# Interface edits in a nanobody designed against MsrB

The target is peptide methionine sulfoxide reductase MsrB, an enzyme that repairs oxidized methionine in proteins. The binding site consists mostly of loops, which present a mixture of aromatic rings, prolines, charged side chains and exposed backbone.

Target sequence: MTNRDQWQQLDEEQYRVARCGGTERPFTGKYWDHKGDGTYVCVCCRAPLFDSRHKYDSGSGWPSFWQPAEGADIAELTDTSHGMARTEVRCGNCQAHLGHVFPDGPPPTGLRYCINSASLDFSPRGG

Starting nanobody sequence: EVQLVESGGRLVRTGGSLRLSCAASGYTSSRYTMGWFRQAPGKEREVVAAIIAGDGDLFYADSVKGRFTISRDNAKNTVYLQMNSLKPEDTAVYYCARRDGSYGKSGSSDYKLYWGQGTQVTVSS

Folding the sequences together gives this model.
Amino acid sequence: MTNRDQWQQLDEEQYRVARCGGTERPFTGKYWDHKGDGTYVCVCCRAPLFDSRHKYDSGSGWPSFWQPAEGADIAELTDTSHGMARTEVRCGNCQAHLGHVFPDGPPPTGLRYCINSASLDFSPRGG
Amino acid sequence: EVQLVESGGRLVRTGGSLRLSCAASGYTSSRYTMGWFRQAPGKEREVVAAIIAGDGDLFYADSVKGRFTISRDNAKNTVYLQMNSLKPEDTAVYYCARRDGSYGKSGSSDYKLYWGQGTQVTVSS
């Protein structure tokens, strides 16, 4: 059985965000207030992206991480389309839109990865 | 403890305007999101507009873009919702909500949203 046979079908919101680059509404996603211990994986390809141990409460209404999971492949692209430079982040394996990264996060990295829950699925540690 | 007090809800005619206010008291953080949700009879509570923690972006639901404007006065710790071109579909109880962020780990956060009591907006034809 291959990883492709296990891929989750996307619902409308997941597709709009992960494949079309939309942004979920604040405080509506599955993971902004999620406390589970484990790995956040790409909803499209299930590559590991973020670790719950790097998740923190930014107050923004979206899940926030101060760094990617160890070994995660995250693509970063500069977005100047709205007159301000923002850095878009995508899954490096399948190019799904994840969100943005900002330089206003906590130590040790000073980074805030502001990620749409609709682009993520959650894999609990050890069950 | 944060307390939120809404005011300004009333009956207005279609096409009219109304301004809601939400005054917050208690601990203030520079990393907060504050905004407005609404709940119409028989419907789920939905986010209307918010000022987002971090970069300070403004969020608007598609149904209110171009008609509603959220703003804040930090000296008064107050957030306003200016509602123009009101429609019967905007009839709802409007709730102010606030979330203060921190650098605390997600597992130790209670993730509480703080809510006001709500203010009724009714738009008649």

Residues are numbered sequentially along each chain, not by an antibody scheme. All structures and binding effects described here are computed, and only experiments could confirm them. Each mutant is made from the best design so far and compared with it, and its edits are carried forward only where stated.

## 1. Y111→I

Y111→I, in CDR3, is predicted to be strongly deleterious. The tyrosine lies against target W32, D33, K35 and D57, whereas the isoleucine mutant cannot be placed reliably on the target. A short, branched side chain probably cannot span this patch as the ring does.

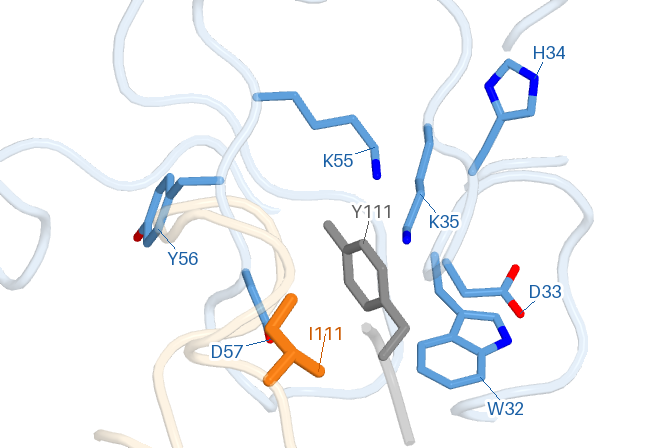
Y111→I is overlaid on the earlier pose, with the old side chain gray, the new one orange, and target W32, D33, H34, K35, K55, Y56 and D57 blue. Each close-up shows one of several predicted models, with close polar atoms joined by dashes; a bond that most other predictions lack is treated as absent in the text.

## 2. F59→D + S102→I

F59→D + S102→I scores far below the starting design. F59 in CDR2 rests on target R25 and P26, and S102 in CDR3 forms a backbone-to-backbone hydrogen bond with target D57. The mutant has no dependable binding mode. Aspartate removes a nonpolar face suited to proline, and isoleucine may crowd the backbone pairing, but the two effects cannot be separated.

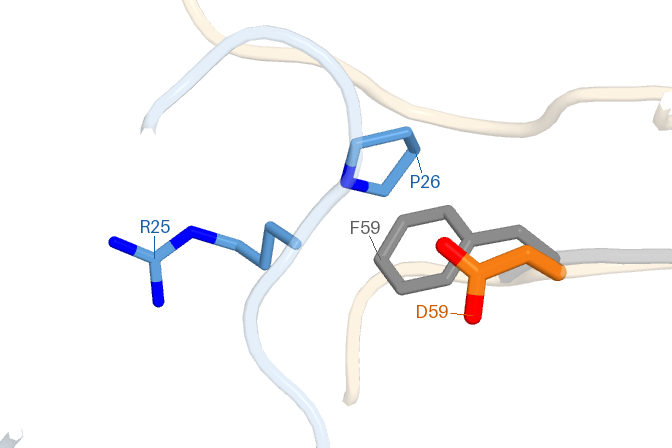
F59→D is overlaid on the earlier pose beside target R25 and P26.

## 3. R99→N

The CDR3 edit R99→N is predicted to be strongly deleterious. Arginine contacts target F27 and G59 and forms a salt bridge with target D57; with asparagine, the modelled complex is uncertain. The shorter, uncharged side chain cannot supply that ion pair, a likely cause of the loss.

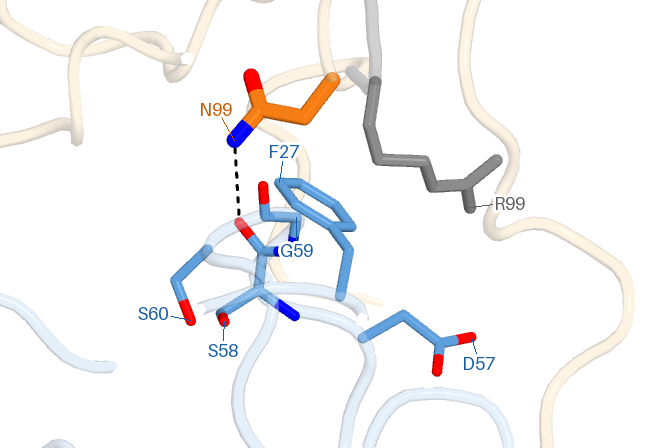
R99→N is shown with target F27, D57, S58, G59 and S60.

## 4. T33→Q

With T33→Q in CDR1, the nanobody scores far below the starting design. Threonine sits against target F27 and hydrogen-bonds to the backbone of target G59. No convincing complex emerges for glutamine, which can also form hydrogen bonds but may be too long for such a close approach.

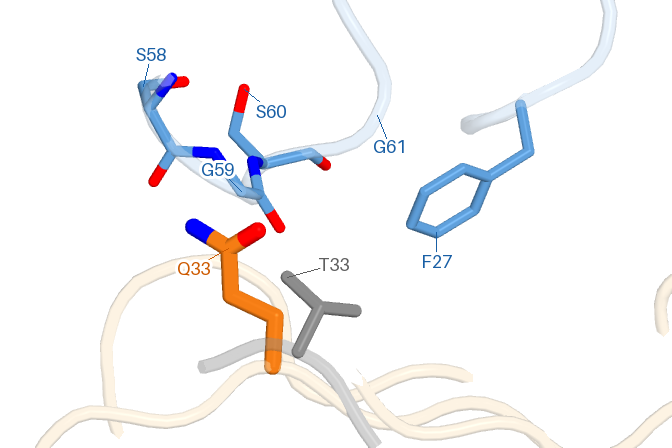
T33→Q is overlaid on the earlier pose near target F27, S58, G59, S60 and G61.

## 5. G104→D + S106→T

The CDR3 pair G104→D + S106→T is predicted to be beneficial, and both edits are carried forward. Binder G104 grazes target Y56, while its replacement makes no persistent target contact. T106, like the serine before it, only brushes target K55 and Y56. Nearby, binder Y103 gains a hydrogen bond to the backbone of target D104.

The edited residues' own contacts do not explain the gain. Replacing glycine and adding a β-branched residue could restrain the loop in a useful shape, although neither edit can be credited alone.

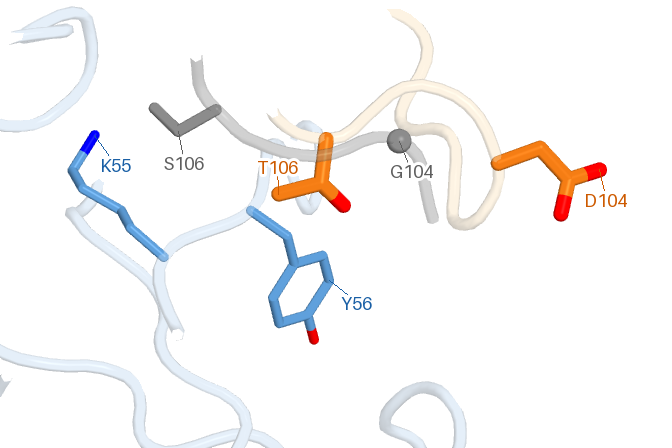
G104→D + S106→T is shown with target K55 and Y56, with the old binder overlaid on the new pose.

## 6. R99→K

R99→K scores above the best design so far and is retained. Lysine preserves the salt bridge to target D57 and the contacts with target F27 and G59, and it adds target W32. Binder Y103 meanwhile loses its packing against target Y56. Together with mutant 3, this suggests that position 99 needs a long, positive side chain, and that slender lysine fits beside the aromatic rings better than arginine.

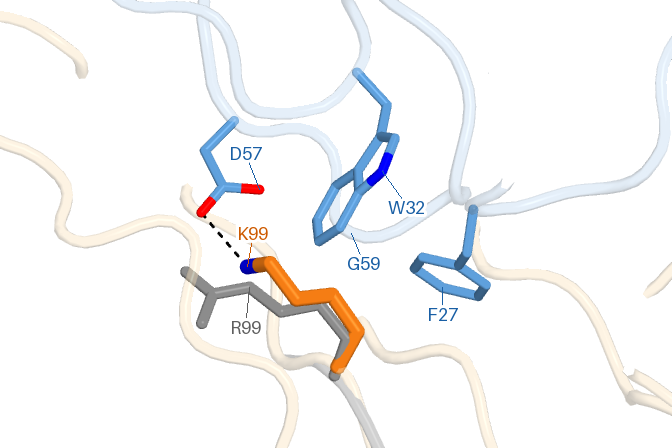
R99→K is shown among target F27, W32, D57 and G59.

## 7. Y103→K + S109→Y

Y103→K + S109→Y, both in CDR3, is predicted to be strongly deleterious. Before the edits, Y103 contacts target G105 and hydrogen-bonds to the backbone of target D104. S109 sits against target D57 and hydrogen-bonds to it, while its backbone bonds to target K35. The mutant's placement is unresolved. A bulky ring may not fit the serine's close polar setting, though the lysine could also contribute.

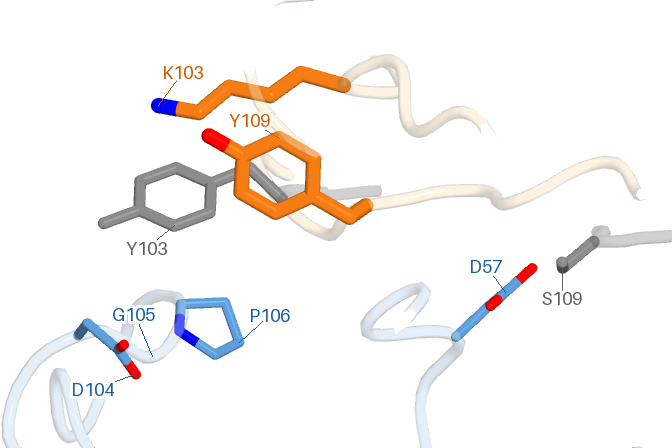
Y103→K + S109→Y is overlaid on the earlier pose with target D57, D104, G105 and P106.

## 8. Y111→I

Y111→I, now in a design carrying K99, D104 and T106, scores below the best design so far. Tyrosine contacts target W32, D33, K35 and D57 and hydrogen-bonds to target K55, whereas isoleucine keeps only a marginal contact with target D57. Binder S109 also loses its backbone hydrogen bond to target K35.

Binder K105 gains contact with target W66 and a hydrogen bond to the backbone of target P107, but these apparently do not compensate. Both isoleucine mutants point to the value of tyrosine's reach and broad face.

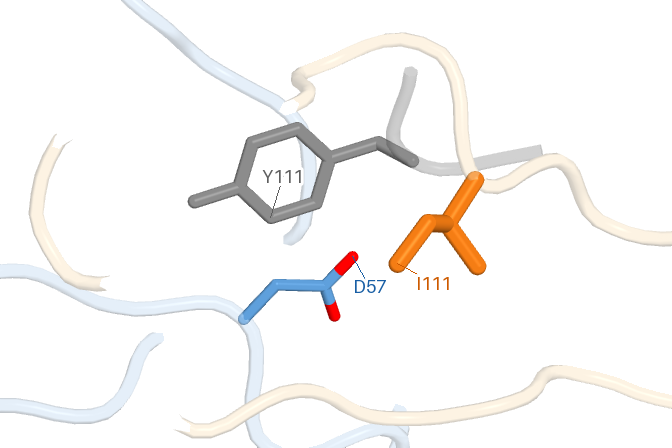
Y111→I is shown beside target D57, with the old binder overlaid on the new pose.

## 9. G101→I

In CDR3, G101→I is predicted to be strongly deleterious. Glycine only skims target D57, S58 and G59, yet replacing it leaves no trustworthy complex. The position may lack room for a side chain, or may need a backbone conformation that glycine adopts most easily.

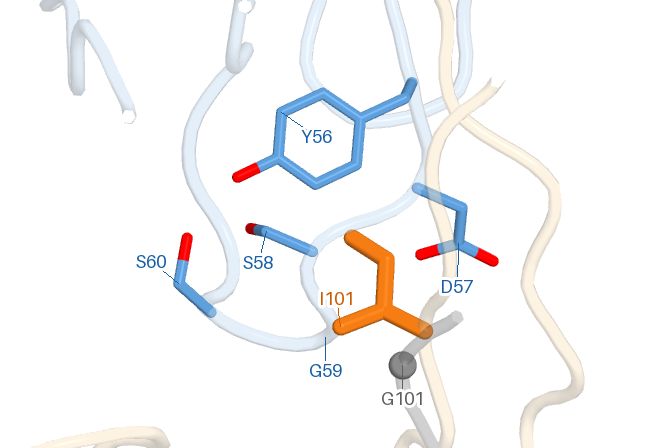
G101→I is overlaid on the earlier pose along target Y56, D57, S58, G59 and S60.

## 10. I52→W + Y111→Q

The double mutant I52→W + Y111→Q scores far below the best design so far. I52 in CDR2 nestles against target P26, S60 and W62, and Y111 covers the patch around target W32 and K35. The new contacts cannot be assigned reliably. Tryptophan may overfill the first site while glutamine removes the ring from the second, and their separate contributions are unknown.

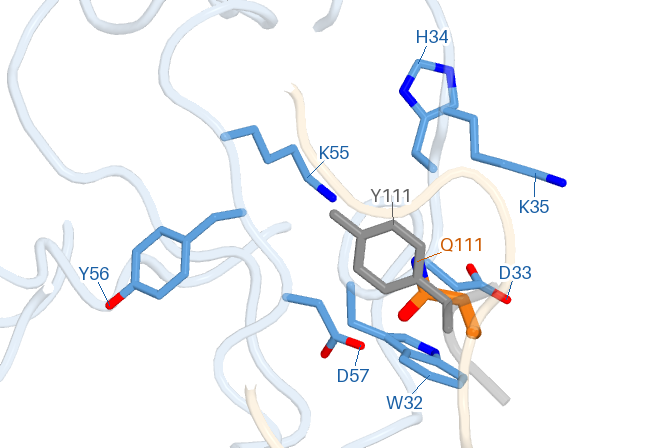
Y111→Q is shown with target W32, D33, H34, K35, K55, Y56 and D57.

## 11. Y103→I

Y103→I is predicted to be neutral and is not kept. The hydrogen bond to the backbone of target D104 and the contact with target G105 give way to light contacts with target P106 and P107. Binder K105 gains packing against target W66. The tyrosine's interactions therefore seem either modest in value or offset by this adjustment.

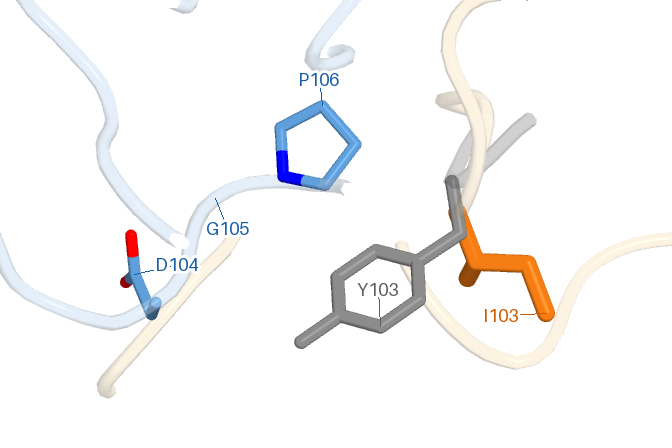
Y103→I is shown beside target D104, G105 and P106.

## 12. G101→Y

G101→Y scores far below the best design so far. Glycine passes lightly along target D57, S58 and G59, and the tyrosine mutant has no well-defined bound arrangement. Since aromatic and branched replacements fare alike, space or backbone freedom probably matters more here than side-chain chemistry.

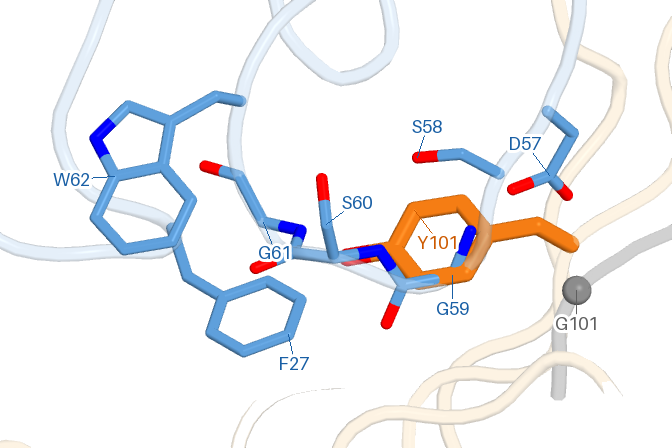
G101→Y is overlaid on the earlier pose with target F27, D57, S58, G59, S60, G61 and W62.

## 13. Y32→F

The CDR1 edit Y32→F scores about level with the best design so far. Either ring makes only glancing contact with target G59, so the hydroxyl appears dispensable. Binder S109 loses its backbone hydrogen bond to target K35 without an evident penalty.

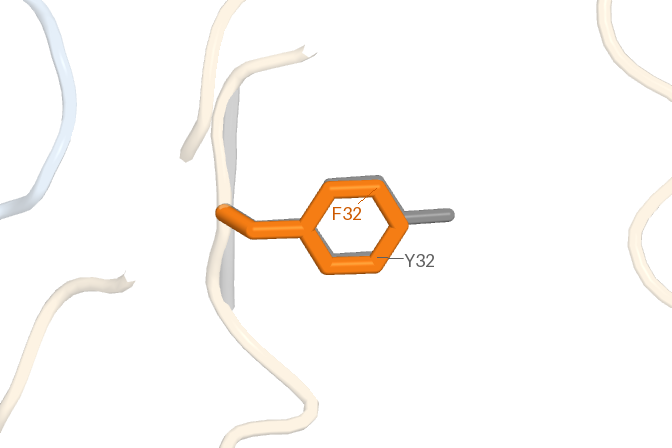
Y32→F is shown with no target residue close enough to be drawn.

## 14. L113→M

L113→M, in CDR3, is predicted to be beneficial and is carried forward. Leucine contacts target F27, while methionine reaches both F27 and W32 of the target. Its longer, flexible chain and polarizable sulfur suit aromatic surfaces, which plausibly explains the gain.

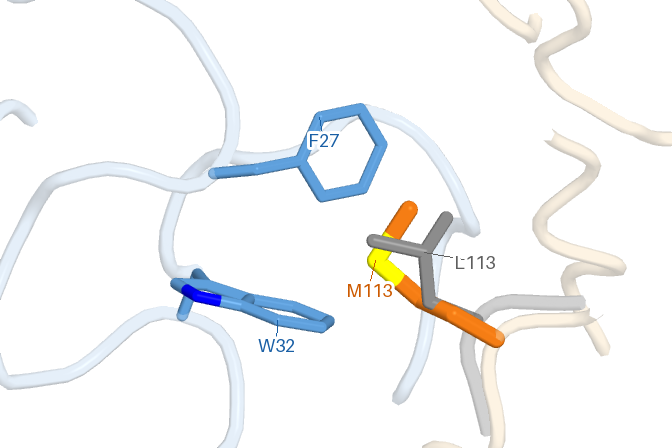
L113→M is shown with target F27 and W32.

## 15. M113→F

M113→F scores below the best design so far. Phenylalanine still contacts target F27 and W32, but binder framework residue F37 loses its contact with target F27. A close approach between the like charges of binder R31 and target R112 also disappears, which by itself should help. The rigid ring may disturb neighboring packing that methionine accommodates.

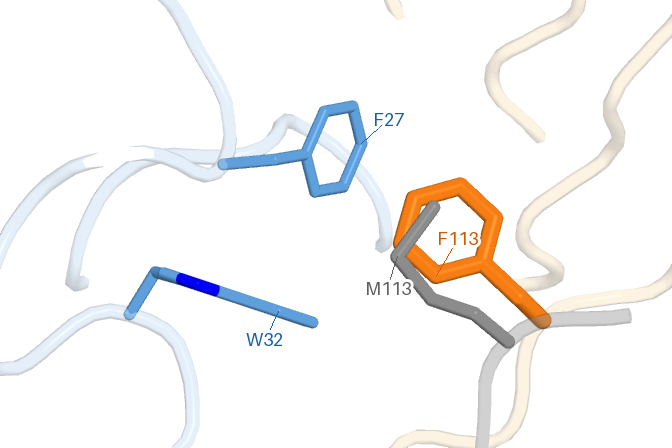
M113→F is shown with target F27 and W32.

## 16. F59→Y

In CDR2, F59→Y is predicted to be neutral, and phenylalanine stays. Both rings lie against target R25 and P26, and the added hydroxyl finds no hydrogen-bond partner on the target. The shared aromatic face seems to provide the useful interaction.

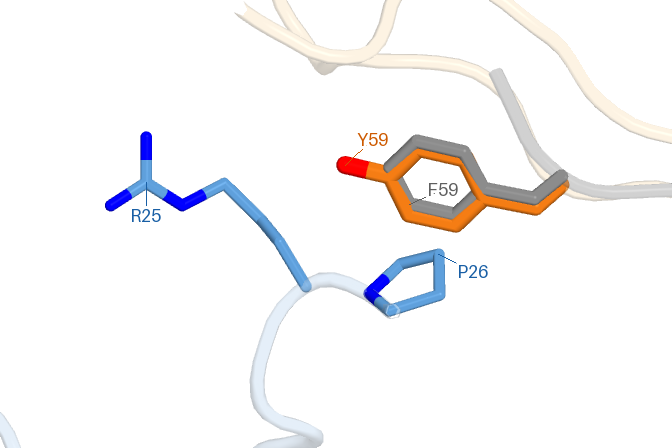
F59→Y is shown beside target R25 and P26.

## 17. F59→W + M113→F

F59→W + M113→F is predicted to be deleterious. Tryptophan keeps the contacts with target R25 and P26 and extends to target W62. F113 retains target F27 and W32, but binder F37 again loses target F27. Because M113→F is unfavorable alone, it may account for the result; the larger ring at position 59 does not rescue it.

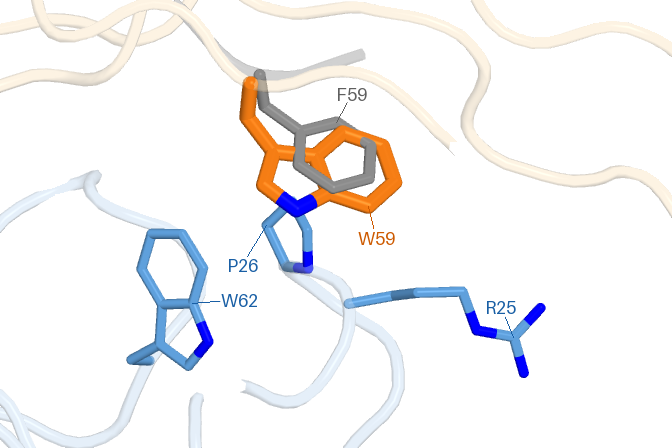
F59→W is shown with target R25, P26 and W62.

## Final design and target preferences

The best design overall is mutant 14, which carries R99→K + G104→D + S106→T + L113→M. It scores far above the start, and its interface is predicted with confidence.

Final nanobody sequence: EVQLVESGGRLVRTGGSLRLSCAASGYTSSRYTMGWFRQAPGKEREVVAAIIAGDGDLFYADSVKGRFTISRDNAKNTVYLQMNSLKPEDTAVYYCARKDGSYDKTGSSDYKMYWGQGTQVTVSS

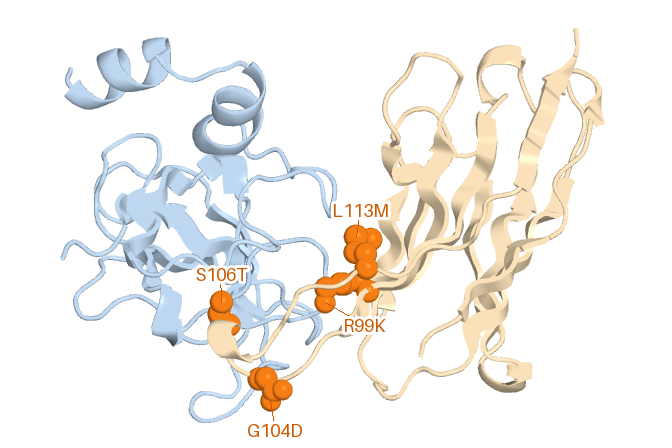
The final complex is shown with the target pale blue, the binder pale orange and the side chains that differ from the start as orange spheres.

The predictions favor a binder that engages target F27, W32 and D57 together. Binder position 99 does best with lysine, which pairs with the aspartate and touches both rings. Flexible methionine is preferred to leucine or phenylalanine at 113, and tyrosine at 111 covers the adjoining charged patch. Binder S102 and S109 add hydrogen bonds to target D57, though neither is tested alone. Binder D104 and T106 are favored as a pair, and in the final model T106 hydrogen-bonds to the backbone of target K55.

Around this core, the predictions support keeping the binder's compact T33 against target F27 and G59, with I52 and either phenylalanine or tyrosine at 59 over target P26. Binder positions 32 and 103 tolerate phenylalanine and isoleucine, respectively. The changes predicted to be worth avoiding are a bulky replacement for G101, a longer side chain at 33, a short neutral one at 99, loss of the ring at 111 and a rigid ring at 113.